Scientist: What is the target?

Colleague: A carboxypeptidase regulatory-like domain-containing protein from Pirellulaceae, possibly just one domain of it. The site combines a strand surface with neighbouring loops and short helices.

Scientist: The target sequence is: MTQKTYTSKRSAFLFSAIACLSTFSLGCSDAPSVGTVEGTVSLNGKPYDDAAVMFLDSTTGQAAGTDIGDGGQFALKDPIPTGTYNVYLAPRTVPMEEGSPEAVKIDESVPEKYWNETTTDIQAVVSEGENSVTIELMKS

Our starting 80-residue minibinder is: MERRFRRYMEIVDAFPAEKVEAIKAQIRRPRERIREGLRAKGLGEEEALRRFRGHLRALASLYEDEYPVFRELFRRLLAQ

Predicted structure:
């Protein structure tokens, strides 16, 4: 004897959002499964660090990015929702000295396709938990 | 679609130049690629905007914690 009729009505999910999440209006996102992402970037087999690495799931619009550090290593600052992400590059951030926005240029030694979400051919699958991603950029 | 992208560019262009020059090209370049996809009928309008907004989220993730000056810029962009 269970109260299946209330759970089977599916409208209870809407009500549960009301009952438990009155603070939901504070801008908390739904918390689907998330994964941490870290990894390495190489160009023709050598560590590459003259960029930021960007992740974008084109079906959801979820995205994140971070500078690539020493040894081509990177780690996203926050977990991101699970999914399949296009991986691309942006110019590294630079210290914002007073009135001097320096490095807006892309590295022309890296094929242009990697600098745009719509042209990159690199993907990473983010699963729940910890994800380690190896990104291999190839010169043509 | 063009009017919706114009609103984003108006926000970018109105933001103080000395603090956003590093970002402007990063916002403008993907926009042109997405507009080309729309013209070639390879992308629907909503998909094009979703991808463009995703790029803005990735830039926000990259810049906001270390460069608080951009927090207001991305807040305005992503509110569109």
């Amino acid at each position: 004897m269970t109260q299946k009729t209330y759970t089977s009505k599916r409208s209870a999910f809407l009500f549960s959002a009301i009952a438990c999440l009155s603070t939901f209006s504070l801008g908390c996102s739904d918390a689907p499964s998330v994964g941490t992402v870290e990894g390495t970037v190489s160009l023709n087999g050598k560590p590459y660090d003259d960029a930021a690495v960007m992740f974008l799931d084109s079906t959801t619009g979820q995205a994140a990015g971070t500078d690539i550090g020493d040894g081509g290593q990177f780690a996203l600052k926050d977990p991101i929702p699970t999914g399949t992400y296009n991986v691309y590059l942006a110019p590294r951030t630079v210290p914002m000295e007073e009135g001097s926005p320096e490095a807006v240029k892309i590295d022309e030694s890296v094929p242009e396709k990697y600098w745009n979400e719509t042209t990159t051919d690199i993907q990473a699958v983010v699963s729940e938990g910890e994800n380690s991603v190896t990104i291999e950029l190839m010169k043509s | 679609m063009e009017r919706r992208f114009r609103r984003y560019m108006e926000i970018v262009d109105a933001f103080p130049a000395e603090k956003v020059e590093a970002i402007k090209a990063q916002i403008r370049r993907p926009r042109e690629r997405i507009r080309e996809g729309l013209r070639a009928k390879g992308l629907g309008e909503e998909e094009a905007l979703r991808r463009f907004r995703g790029h803005l989220r990735a830039l926000a993730s990259l810049y906001e914690d270390e460069y608080p000056v951009f927090r207001e810029l991305f807040r305005r962009l992503l509110a569109q």

How do they meet?

Colleague: Binder helix 3 lies across the strands, around target Met54, Gly65 and Tyr88. Helix 2 reaches target Pro91 and Asn116, while binder Tyr67 rests against the target loop from Thr93 to Met96. All structures and binding changes here are computed from modelled interfaces, not measured. Each candidate is compared with the template, the best design so far.

Scientist: If we make p.Glu21Gln, do we lose affinity?

Colleague: No, predicted affinity is kept. This helix 2 glutamate grazes target Pro101, and glutamine settles against it. The two are similar in length, so reach may matter more than charge. The template stays.

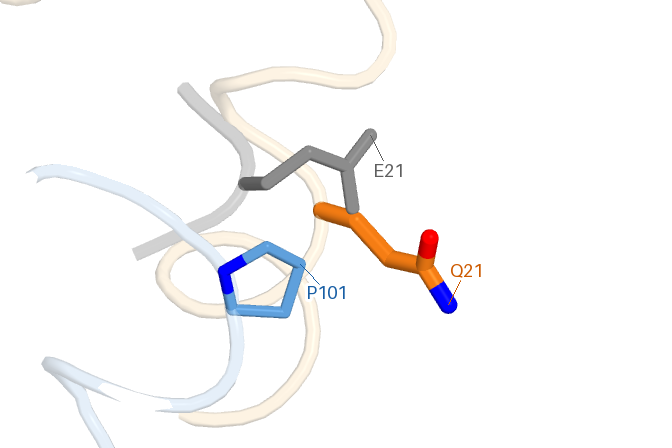
Binder p.Glu21Gln beside target Pro101, with the old side chain gray, the new one orange and target residues blue. Throughout, dashed lines are the polar contacts of just the one model drawn; a bond that most other predictions lack is treated as absent in the text.

Scientist: Does p.Arg50Gly/p.Leu62Ala weaken the interaction?

Colleague: Yes, it weakens in the model, so neither is kept. Both sit in helix 3. Arg50 hydrogen-bonds to the backbone of target Ser58 and Thr59, which glycine cannot reach. Leu62 covers target Ala52, Gly65, Thr66 and Thr93, whereas alanine retains only Gly65, adding a backbone hydrogen bond there. Either truncation could be responsible.

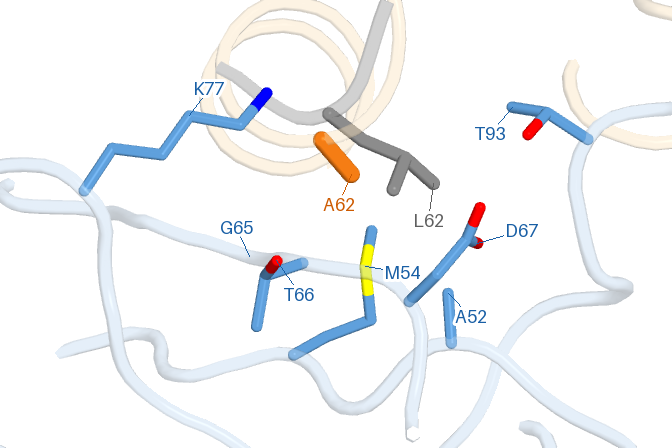
Binder p.Leu62Ala with target Ala52, Met54, Gly65, Thr66, Asp67, Lys77 and Thr93.

Scientist: Is p.Pro30Lys deleterious to binding?

Colleague: No, it is predicted to be advantageous, and becomes the template. Proline only brushes target Asn116, and lysine only brushes target Glu117, though binder Lys19 now meets target Met96. Proline lacks the backbone NH needed for helical hydrogen bonding, so removing it may steady helix 2.

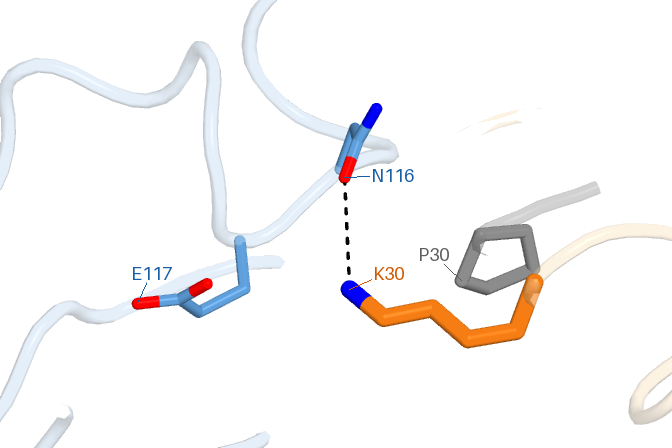
Binder p.Pro30Lys near target Asn116 and Glu117.

Scientist: Does p.Lys19Gly/p.Glu36Arg bind more tightly or more loosely than the template?

Colleague: Neither; it is expected to bind about as well, and the template stands. In the loop before helix 2, glycine exchanges lysine's packing on target Met96 for glancing contact. Position 36, in helix 2, has no lasting target contact with either charge.

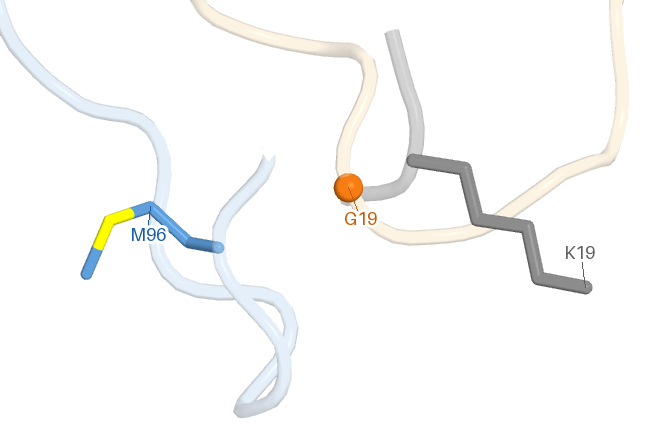
Binder p.Lys19Gly near target Met96.

Scientist: Is p.Arg4Glu/p.Ala14Pro/p.Lys19Gly something I'd regret ordering?

Colleague: Probably; predicted binding gets worse, so we leave it. Positions 4 and 14, in helix 1, stay clear of the target, and Gly19 only skims target Pro95 and Met96. Binder Leu62 loses target Thr93, and binder Phe70 loses target Met96. Proline might distort helix 1, but this combination cannot assign blame.

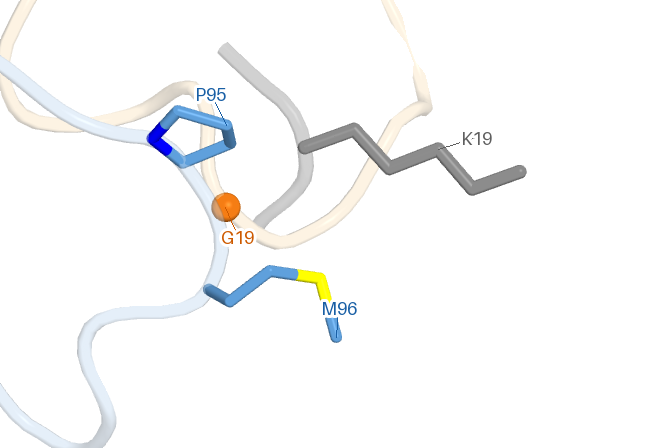
Binder p.Lys19Gly beside target Pro95 and Met96.

Scientist: Would p.Glu21Thr cost us affinity?

Colleague: Yes, computed affinity falls, so Glu21 stays. In this template it lies against target Pro101. Threonine loses that contact, and binder Gln26 comes off target Pro91. Since glutamine is tolerated, threonine is probably too short, and its branched side chain suits a helix less well.

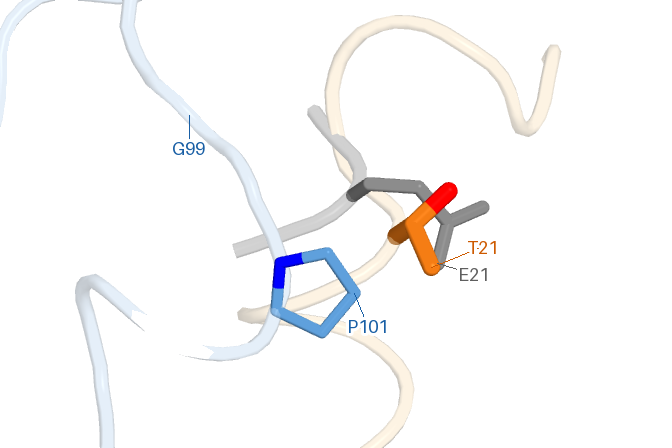
Binder p.Glu21Thr with target Gly99 and Pro101.

Scientist: Does p.Ala14Pro/p.Lys19Gly loosen the interaction?

Colleague: Yes, the modelled interaction weakens, and we set it aside. Pro14 makes no stable target contact, Gly19 only grazes the target loop, and binder Tyr67 and Phe70 both leave target Met96. Because Gly19 is tolerated alongside Arg36, suspicion falls on the proline, perhaps acting through the binder's fold.

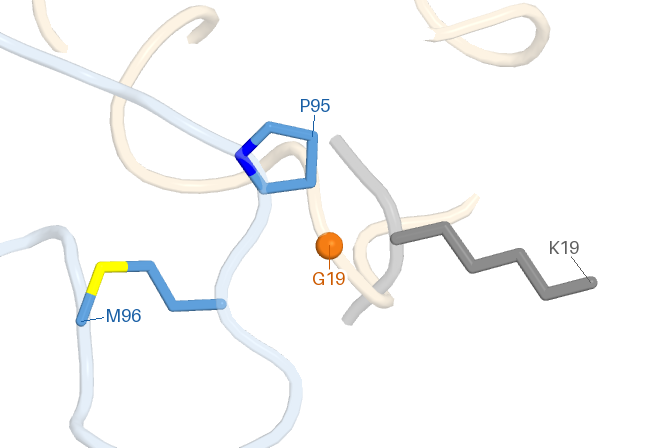
Binder p.Lys19Gly next to target Pro95 and Met96.

Scientist: Is p.Lys19Gly/p.Gly37Ala harmful to binding?

Colleague: No, the prediction is favourable, and both mutations enter the template. Gly19 replaces side-chain packing with a backbone hydrogen bond to target Met96. In helix 2, Ala37 rests on target Thr118, where glycine has no steady contact, and alanine generally stabilises helices. Binder Ala22 also gains target Thr93, and binder Gln26 hydrogen-bonds to the backbone of target Pro91. This candidate alone cannot divide the credit.

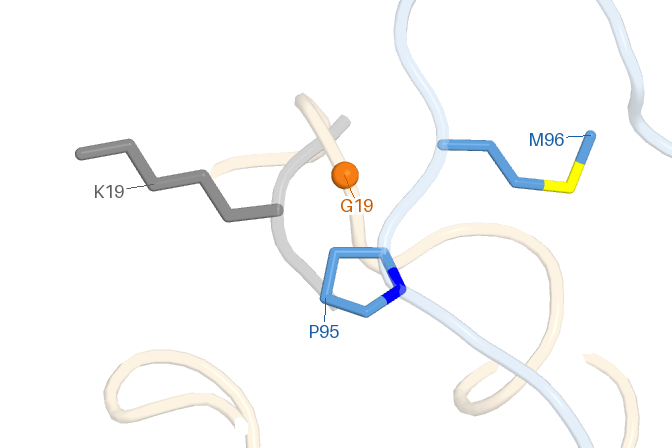
Binder p.Lys19Gly shown with target Pro95 and Met96.

Scientist: Is binding tighter or looser with p.Arg4Glu?

Colleague: Neither, by prediction, so Arg4 remains. Neither side chain engages the target from helix 1, which probably explains why reversing the charge matters little. Binder Gln26 loses its hydrogen bond to target Pro91 without evident cost.

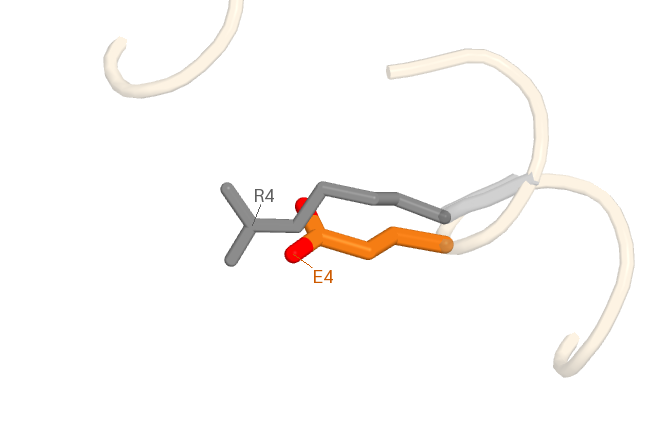
Binder p.Arg4Glu, with no target residue close enough to draw.

Scientist: Would I regret ordering p.Leu59Glu/p.Phe70His?

Colleague: Probably; binding is predicted to worsen, so the template holds. Glu59, in helix 3, still touches target Met54, but puts a charge against a greasy side chain. In helix 4, Phe70 lies on target Thr93, Val94 and Pro95, while the more polar histidine barely reaches that loop. Both plausibly erode hydrophobic packing, though their effects aren't separated.

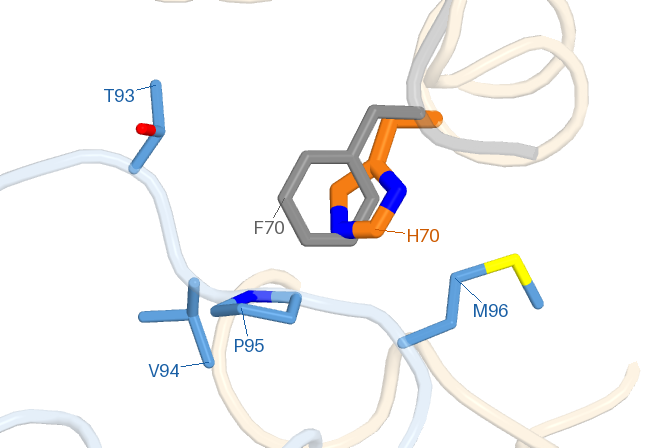
Binder p.Phe70His with target Thr93, Val94, Pro95 and Met96.

Scientist: If we make p.Arg33His/p.His55Phe/p.Arg57Glu, does affinity drop?

Colleague: Yes, predicted affinity falls sharply, and we discard it. In the template, helix 2's Arg33 forms a salt bridge with target Glu112. On helix 3, His55 hydrogen-bonds to target Tyr88, and Arg57 to the backbone of target Gly61. The replacements seem ill suited to those bonds, but the variant has no reliable placement, so its contacts are unknown.

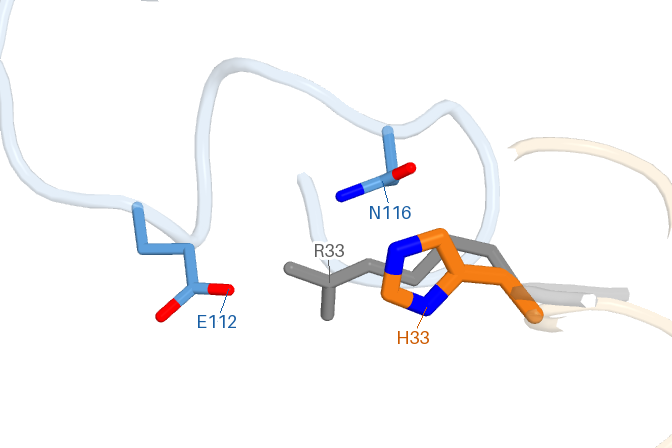
Binder p.Arg33His laid onto the earlier design's pose, with target Glu112 and Asn116.

Scientist: Does p.Arg31Tyr weaken the interaction?

Colleague: No, the computed interaction is essentially unaffected, and we retain Arg31. Neither residue holds on to the target from this helix 2 position, although binder Ala37 slips off target Thr118.

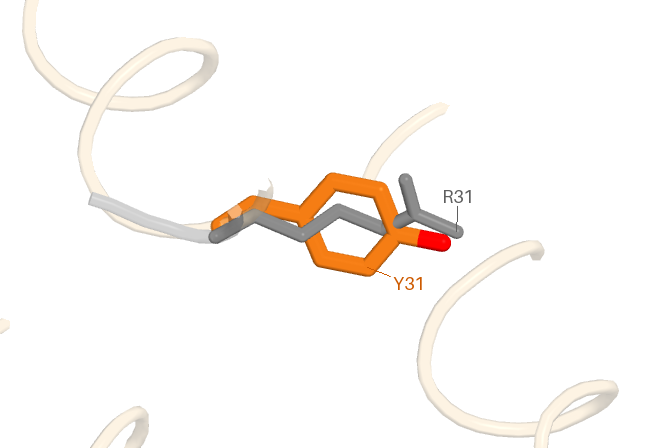
Binder p.Arg31Tyr, with no target residue near enough to show.

Scientist: Is p.Gly19Lys deleterious?

Colleague: Yes, severely so in the model; glycine stays. Lysine packs against target Met96 again, but the backbone hydrogen bond disappears, as do binder Ala22's contact with target Thr93 and binder Gln26's bond to target Pro91. This isolates position 19: glycine matters in this template, perhaps by letting the loop bend closer. Its benefit seems to depend on context, given the earlier combinations.

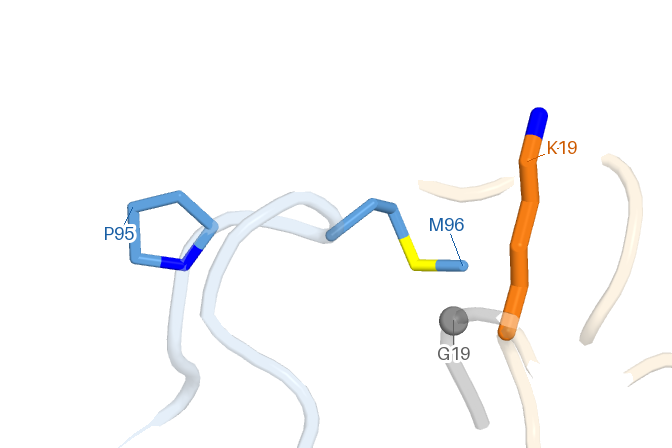
Binder p.Gly19Lys beside target Pro95 and Met96.

Scientist: Does p.Gly19Lys/p.Ser61Ala bind more tightly or more loosely?

Colleague: Far more loosely, the model predicts, so neither carries forward. Ser61, in helix 3, sits on target Ala64 and hydrogen-bonds to the backbone of target Gly65. Alanine lacks that hydroxyl, but no trustworthy pose emerges to show the consequences. Lys19 alone is already very costly, so serine's share is uncertain.

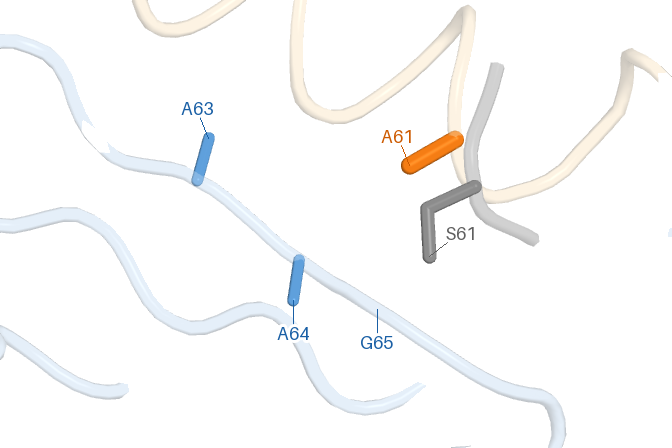
Binder p.Ser61Ala with target Ala63, Ala64 and Gly65.

Scientist: Is p.His55Phe an order I'd regret?

Colleague: Probably; predicted binding gets much worse, and the template is unchanged. Histidine both packs against and hydrogen-bonds to target Tyr88, whereas the phenylalanine variant finds no convincing pose. A larger, wholly nonpolar ring may not suit this spot. This mutation could by itself account for the loss seen when it accompanies His33 and Glu57.

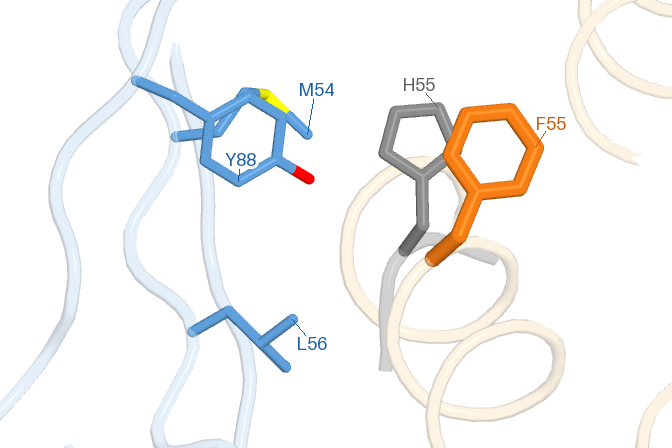
Binder p.His55Phe with target Met54, Leu56 and Tyr88.

Scientist: Do we lose affinity with p.Val20Ala/p.Lys30Ala/p.His55Asn?

Colleague: No, we gain predicted affinity, and this becomes the template. Ala20, in the loop, just brushes target Gly99, where valine has no steady contact. Ala30 gives up the hydrogen bond to target Asn116 and salt bridge to target Glu117 that lysine makes in the preceding template. Asn55 trades target Tyr88 for a hydrogen bond to target Glu117, which also regains a salt bridge with binder Arg51. Binder Gly19's backbone bond is lost. No single mutation can take the credit, but neither Lys30 nor position 55's bond to target Tyr88 appears indispensable.

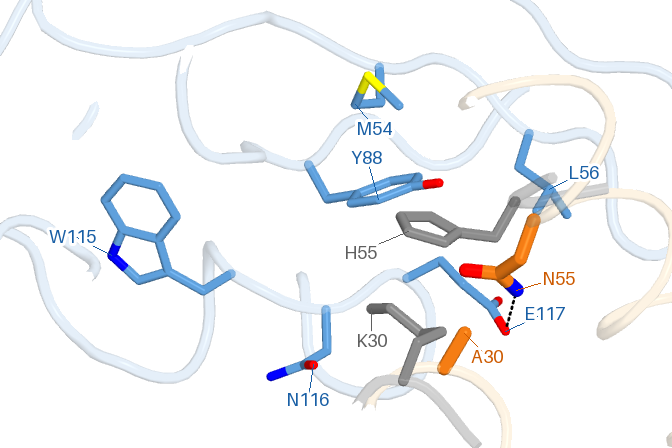
Binder p.His55Asn and p.Lys30Ala with target Met54, Leu56, Tyr88, Trp115, Asn116 and Glu117.

Scientist: Which design is best overall?

Colleague: That last one, carrying p.Lys19Gly/p.Val20Ala/p.Pro30Ala/p.Gly37Ala/p.His55Asn relative to the start. Its predicted binding is far better than the starting design's, and its interface is modelled with confidence.

Its sequence is: MERRFRRYMEIVDAFPAEGAEAIKAQIRRARERIREALRAKGLGEEEALRRFRGNLRALASLYEDEYPVFRELFRRLLAQ

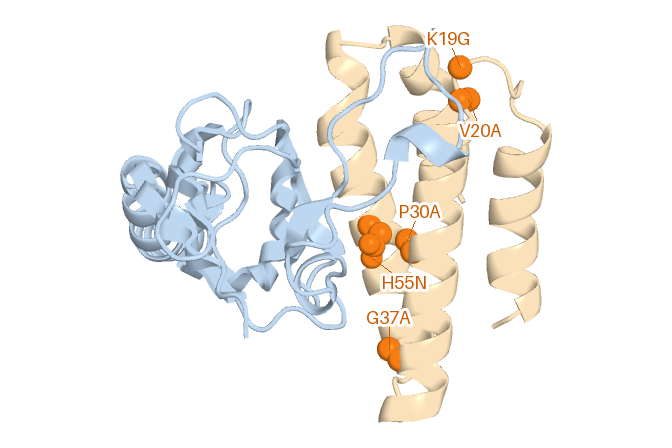
The final complex, with the target pale blue, the binder pale orange and side chains that differ from the start as orange spheres.

Scientist: So what does this target want from a binder?

Colleague: The predictions favour hydrophobic packing bordered by polar contacts. Binder Leu62 covers the strand surface around target Ala52, Met54 and Gly65, while binder Tyr63, Tyr67, Val69 and Phe70 line the target loop from Thr93 to Met96. Binder Arg50, Arg57 and Ser61 donate hydrogen bonds to target backbone, and binder Arg29, Arg33, Arg51 and Asn55 engage target Asn116 and Glu117. Most of those roles rest on modelled contacts or combined mutations.

On the binder, the predictions also favour glycine at 19 together with alanine at 37, a long side chain at 21 to reach target Pro101, and a polar residue at 55. Positions 4 and 31 look tolerant. They argue against proline at 30 and probably 14, threonine at 21 and phenylalanine at 55, and against shortening Arg50 and Leu62 together or making both Leu59 and Phe70 polar.